# Interface mutations in a minibinder against an Xcc1710-like domain-containing protein

The target was an Xcc1710-like domain-containing protein from Pseudomonadota.

Target sequence: MTQDFGAASHLITGYEAGMVRVNETIHRTSLIVTPEHVDPQWAPEAFEDLDLACFQALLDAPPEIVLLGTGARLRFPPREIILGFRSRGIGFEVMDTGAACRTYNILMAEGRPVAAALLMIERR

Starting binder sequence: MSSRERRRRATIVIKIAFEYLGLEIPPMDWKNASAEELKREVRALLREARRRGDPELGLLIEAIERIEERLSQ

Folding the sequences together gives this model.
Amino acid sequence: MTQDFGAASHLITGYEAGMVRVNETIHRTSLIVTPEHVDPQWAPEAFEDLDLACFQALLDAPPEIVLLGTGARLRFPPREIILGFRSRGIGFEVMDTGAACRTYNILMAEGRPVAAALLMIERR
Amino acid sequence: MSSRERRRRATIVIKIAFEYLGLEIPPMDWKNASAEELKREVRALLREARRRGDPELGLLIEAIERIEERLSQ
């Protein structure tokens, strides 16, 4: 990695309304970030679009914990999503997107298998 | 994980924690910081995070505690 291998590590380096930057790349649509890769084609654009199927890739290759960033404010998704992860022993924490970005970086840097599923912070 | 990699990860976590808490990152030679220098910063961060009594800091505190433990290995 450049530093090494940690380039295989994806760090969230900035965020604001409508934007999340991962390493050098700016993303303007919902995304999933893990230390090993970024999925910039994560389908839901809005909180109301979430359902368990949105998370299939994470259910197929589960991290220890998933952080759901719900936009500018914390909002709780359908219970089936939470139960879908927790019944499989996968941690699932819901928070606003800014908190998810900051928490993802901490857990990733500490070396925990984490994924952040991020909806964009809404523009006002 | 090598000692150098542990110190590098610790540096990243420490800097993120200072920013998370709204604190200025101390001006020190982070690339060459010893485990003891990094542990001093970890202890300062833990003291401040705990002082705030904010339950939302639980994952931050856990991560910092794990980093301190690894720096002692």

All structures, and all judgments of whether a mutation strengthened, weakened or maintained binding, were computed rather than measured.

## Positions near the target's helix and strand

In trial 1, the predicted effect of I12->K was to improve binding over the starting design. I12, in binder helix 1, had only grazed target A109, and the lysine made no consistent contact with the target, so the contacts did not explain the gain. A charged side chain may simply have suited a partly exposed site. I12->K was carried forward.

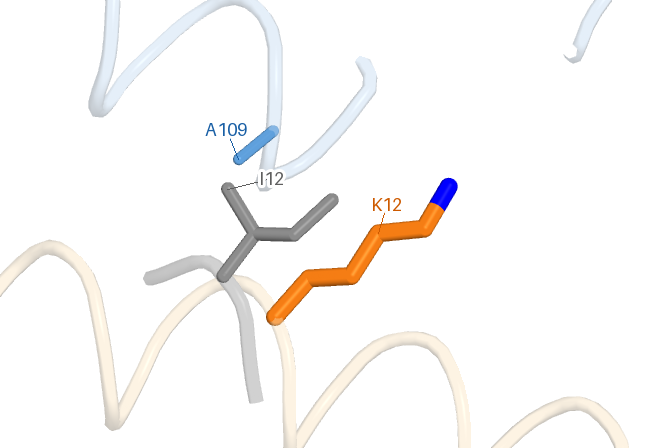
I12->K beside target A109, with the old side chain in gray, the new one in orange and target residues in blue. In every panel, a dashed line is a polar contact in that particular model; the text goes by what most predictions agree on, which may be fewer bonds.

Trial 2 compared A17->M with the running best, and its predicted binding was far worse. A17, in helix 1, lay just within reach of target I106, whereas the methionine variant could not be placed reliably on the target. There was probably too little room for a longer side chain. A17 was retained.

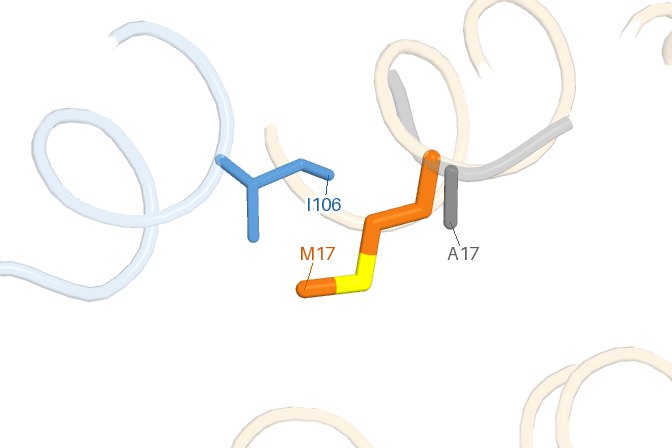
A17->M near target I106, with the variant laid onto the earlier design's pose.

For G58->R, in trial 3, the computed verdict was an improved binder. G58, in helix 3, had no lasting contact with the target, but the arginine formed a salt bridge with E93 on a target strand. This charge pair was the likely source of the gain, although replacing glycine may also have steadied the helix. The I12->K/G58->R variant became the running best.

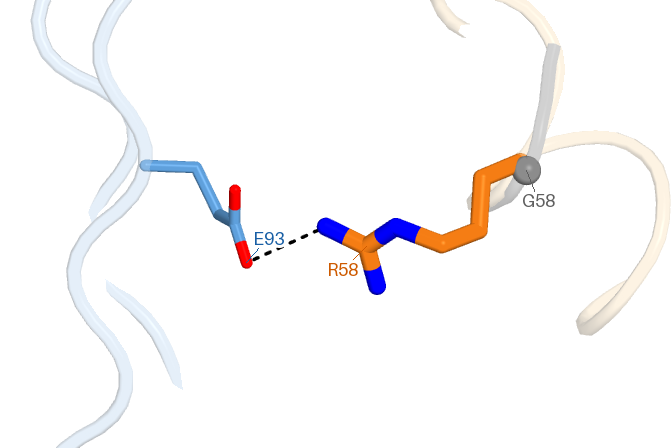
G58->R shown with target E93.

A63->G, in trial 4, was predicted to impair binding severely. A63, in helix 3, had rested against target E110, and with glycine no dependable binding arrangement emerged. The loss of a closely fitted methyl group, the greater flexibility of glycine, or both could have been responsible. The mutation was dropped.

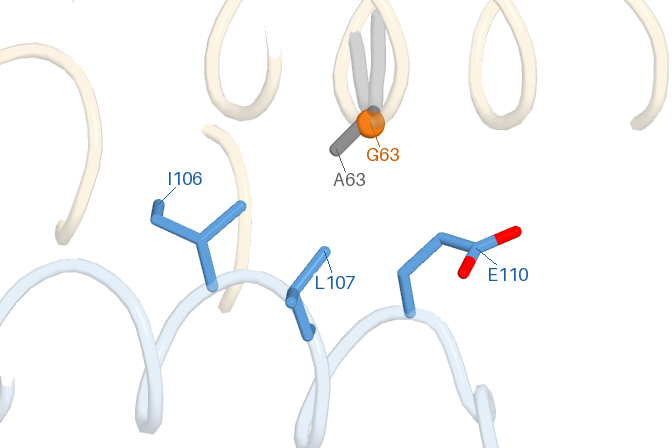
A63->G shown with target I106, L107 and E110.

## Around target I106, A109 and E93

The I16->S variant of trial 5 was expected to lose affinity for the target. I16, in helix 1, had packed against N105 and I106 of the target helix, while serine only brushed I106. Binder K12, which lay against target A109 in the running best, also lost that contact. A small polar side chain apparently left this partly nonpolar surface poorly covered, and the mutation was not kept.

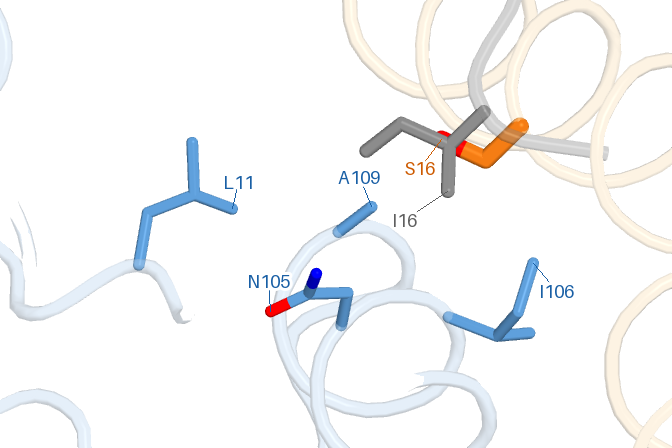
I16->S shown with target L11, N105, I106 and A109.

In trial 6, K12->M did essentially nothing to predicted binding. The methionine in helix 1 exchanged the lysine's contact with target A109 for packing against target D4 and F5. Because an uncharged residue served equally well, the earlier gain at this position probably did not require a positive charge. K12 stayed in the running best.

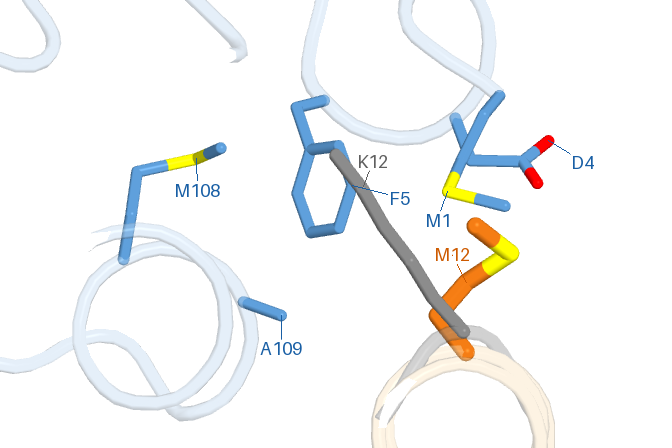
K12->M shown with target M1, D4, F5, M108 and A109.

Trial 7 set L60->M against the running best, and its modelled binding was judged equivalent. Both side chains reached from helix 3 to target I106, which suggested that either could supply the nonpolar contact. Binder K12 no longer touched target A109, at no evident net cost. The running best was unchanged.

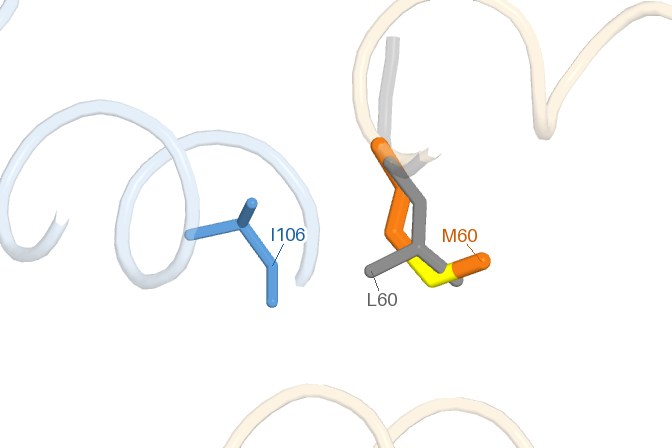
L60->M shown with target I106.

The computed verdict on A17->W, in trial 8, was a greatly impaired binder. The light contact between alanine and target I106 gave way to a complex that could not be modelled with confidence. Flexible methionine and rigid tryptophan had now failed alike, pointing to a limit on size at this helix 1 position. Alanine was again retained.

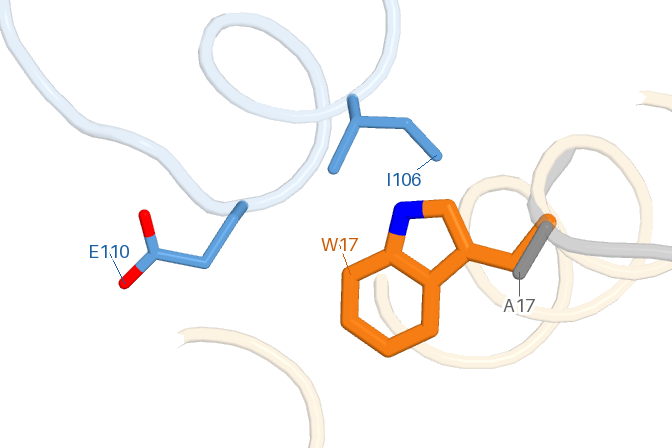
A17->W near target I106 and E110, with the variant superimposed on the earlier design's pose.

R58->E, in trial 9, was predicted to weaken binding sharply. The charge reversal in helix 3 removed the salt bridge to target E93, and the glutamate found no stable partner. The binder also shifted on the target, and binder R9 lost its packing against target E110. Repulsion from E93 plausibly added to the cost of the missing salt bridge. R58 was kept.

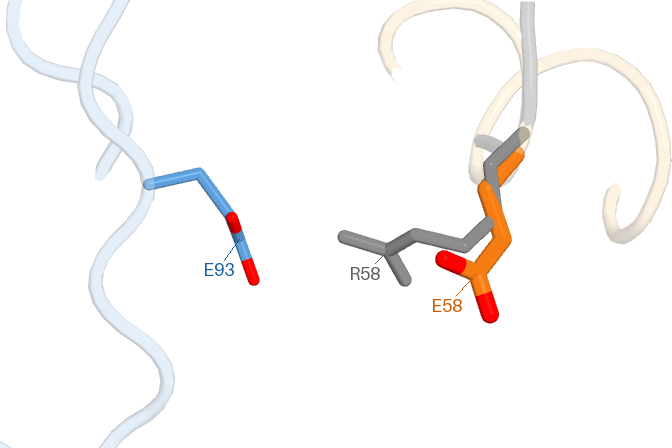
R58->E shown with target E93.

The I16->L variant of trial 10 was expected to gain a great deal of affinity. Leucine met the same target residues as isoleucine, N105 and I106. Elsewhere in helix 1, Y20 gained packing against target T103, while K12 lost its contact with target A109. Moving the side-chain branch away from the backbone may have let the helix seat better, and leucine also favors helical structure more than isoleucine does. The running best became I12->K/I16->L/G58->R.

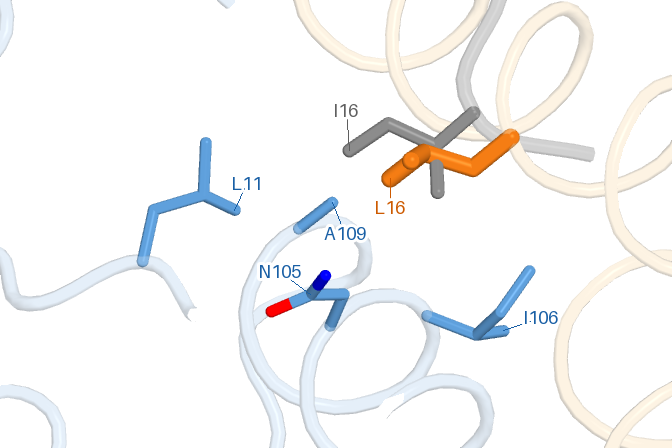
I16->L shown with target L11, N105, I106 and A109.

## The site between target I65, E93 and T103

In trial 11, the predicted effect of L59->H was a large reduction in binding. L59, in helix 3, had packed against I65 and E93 of the target's strands and T103 of its helix. Histidine kept E93 and T103 but lost I65. Binder L16 lost target I106, binder Y20 traded target T103 for I106, and the salt bridge from binder R70 to target E110 disappeared. The polar ring seemed a poor match for the site, with effects that spread across the interface. L59 was retained.

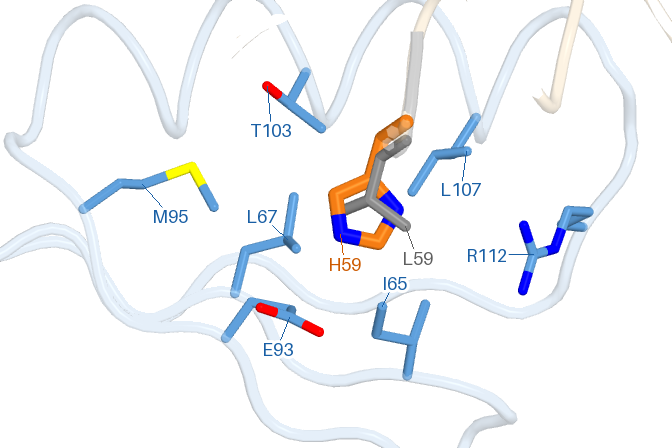
L59->H among target residues including I65, E93, T103 and L107.

When L59->Y was assessed against the running best in trial 12, its computed binding was far worse. Tyrosine preserved the contacts with target I65, E93 and T103, reached target L107 and formed a hydrogen bond to E93. These added contacts did not account for the loss. The ring may have crowded the site, or its hydroxyl may have been costly to bury. The mutation was discarded.

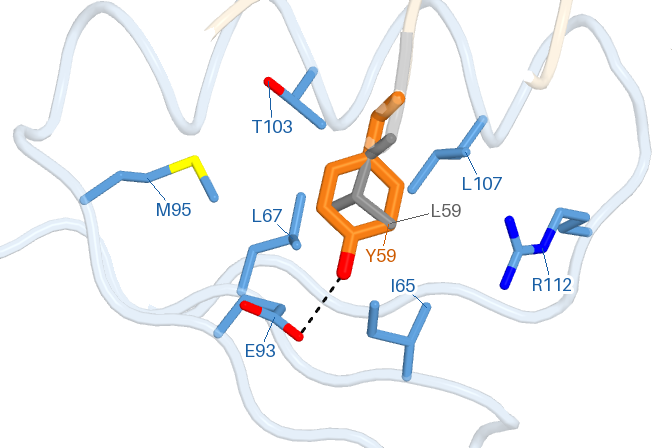
L59->Y among target residues including I65, E93, T103 and L107.

## Charged positions at the edge of the interface

For E19->Y, in trial 13, the predicted verdict was an impaired binder. Neither side chain at this helix 1 position engaged the target consistently, so direct contacts offered no explanation. The glutamate may have contributed through longer-range electrostatics or the stability of the binder itself. E19 was kept.

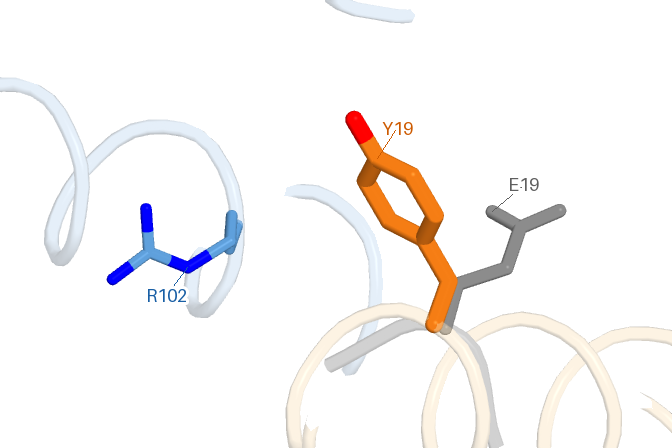
E19->Y shown with target R102.

R66->E, in trial 14, was predicted to impair binding. R66, in helix 3, had lain against target E110 and R112, forming a salt bridge with E110 despite the like charge of R112 nearby. Glutamate still touched E110, but now placed a negative charge beside it and no longer packed against R112. Binder R9 also lost its contact with E110. Complementing E110 thus appeared to matter more than avoiding R112, and R66 was retained.

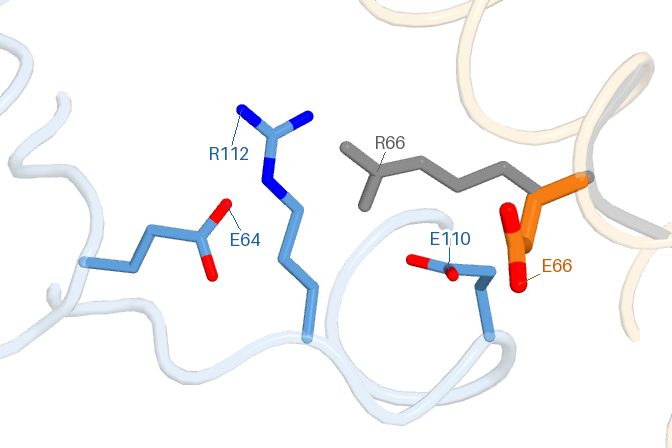
R66->E shown with target E64, E110 and R112.

The R8->T variant of trial 15 was expected to keep about the affinity of the running best. Neither arginine nor threonine made a persistent target contact from this part of helix 1, consistent with a position that contributed little to the interface. The mutation was not carried forward.

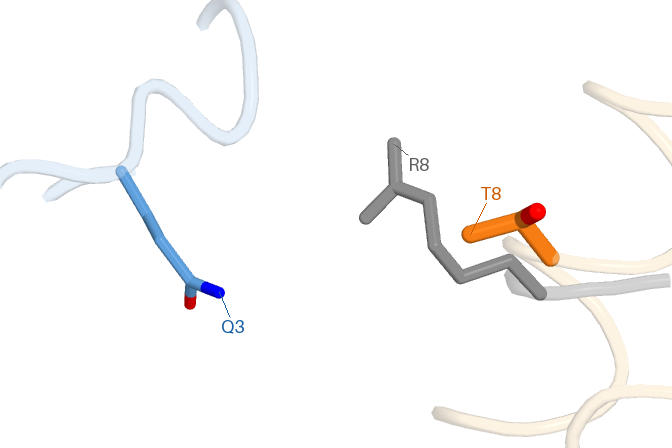
R8->T shown with target Q3.

## The nonpolar face of binder helix 3

In trial 16, the modelled effect of L60->V was to improve binding. Valine maintained the leucine's contact with target I106, and binder Y20 gained packing against that same residue. Since the longer methionine had been neutral in an earlier background, the shorter side chain may have helped by making room for Y20 to settle against the target helix. L60->V joined the running best.

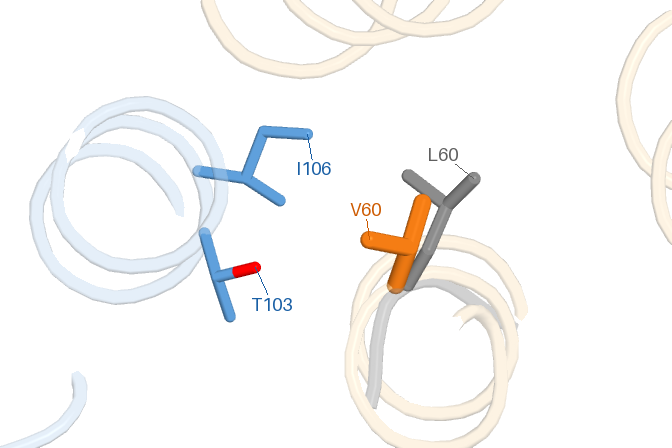
L60->V shown with target T103 and I106.

Trial 17 compared L59->F with the running best, and its predicted binding was far worse. Phenylalanine kept the leucine's contacts with target I65, E93 and T103 and added target L107, so lost packing was not the explanation. Because this ring had no polar group, polarity alone could not explain the losses at position 59. Histidine, tyrosine and phenylalanine more probably shared a poor fit, as flat, rigid rings in a site that accommodated leucine. L59 was retained.

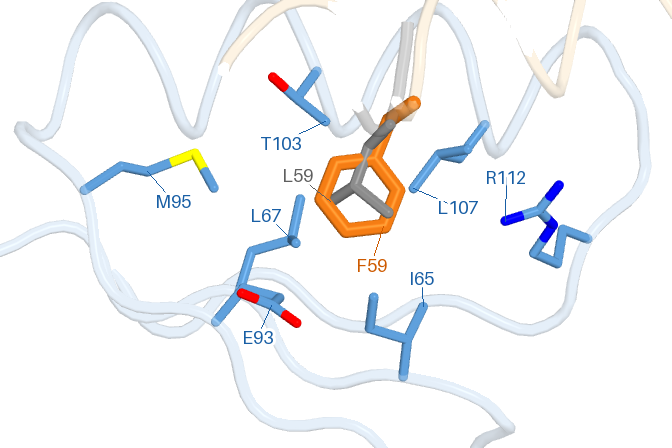
L59->F among target residues including I65, E93, T103 and L107.

## The interface as a whole

The best design of the series was I12->K/I16->L/G58->R/L60->V. Its predicted binding was far better than that of the starting design, and its interface was modelled with confidence.

Final binder sequence: MSSRERRRRATKVIKLAFEYLGLEIPPMDWKNASAEELKREVRALLREARRRGDPELRLVIEAIERIEERLSQ

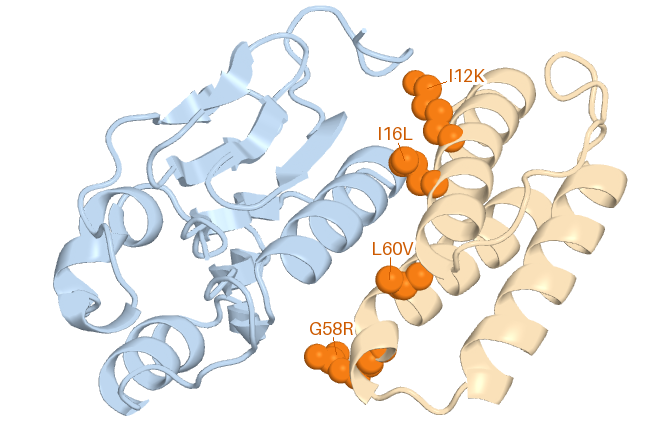
The final complex, with the target in pale blue, the binder in pale orange and the side chains that differ from the start as orange spheres.

The predictions favored a binder that covered the target helix from R102 to E110 with closely fitted, largely nonpolar side chains. On binder helix 1, leucine was the best residue tried at position 16, against target N105 and I106. It was flanked by V13 on target A109 and E110, and by Y20, which lay on target R102 and I106 and hydrogen-bonded to T103, although neither flanking position was varied. On helix 3, the preferred residues were leucine at 59, between the target's helix and strands, and a compact valine at 60. Alanine was favored over the alternatives tried at 17 and 63.

Around this core, the predictions favored complementary charges, with arginine at binder position 58 for target E93 and arginine at 66 for target E110. Binder R9 and I67 also met E110, and binder E62 paired with target R112, but these positions were not tested. Lysine or methionine was preferable to isoleucine at binder position 12, and glutamate to tyrosine at 19, for reasons the contacts left open, while position 8 tolerated threonine.

The changes to avoid, according to the predictions, were large side chains at binder position 17, glycine at 63, serine at 16, aromatic rings at 59 and negative charge at 58 or 66. Side-chain shape and matching charge were better guides to predicted binding than how many target residues a side chain touched.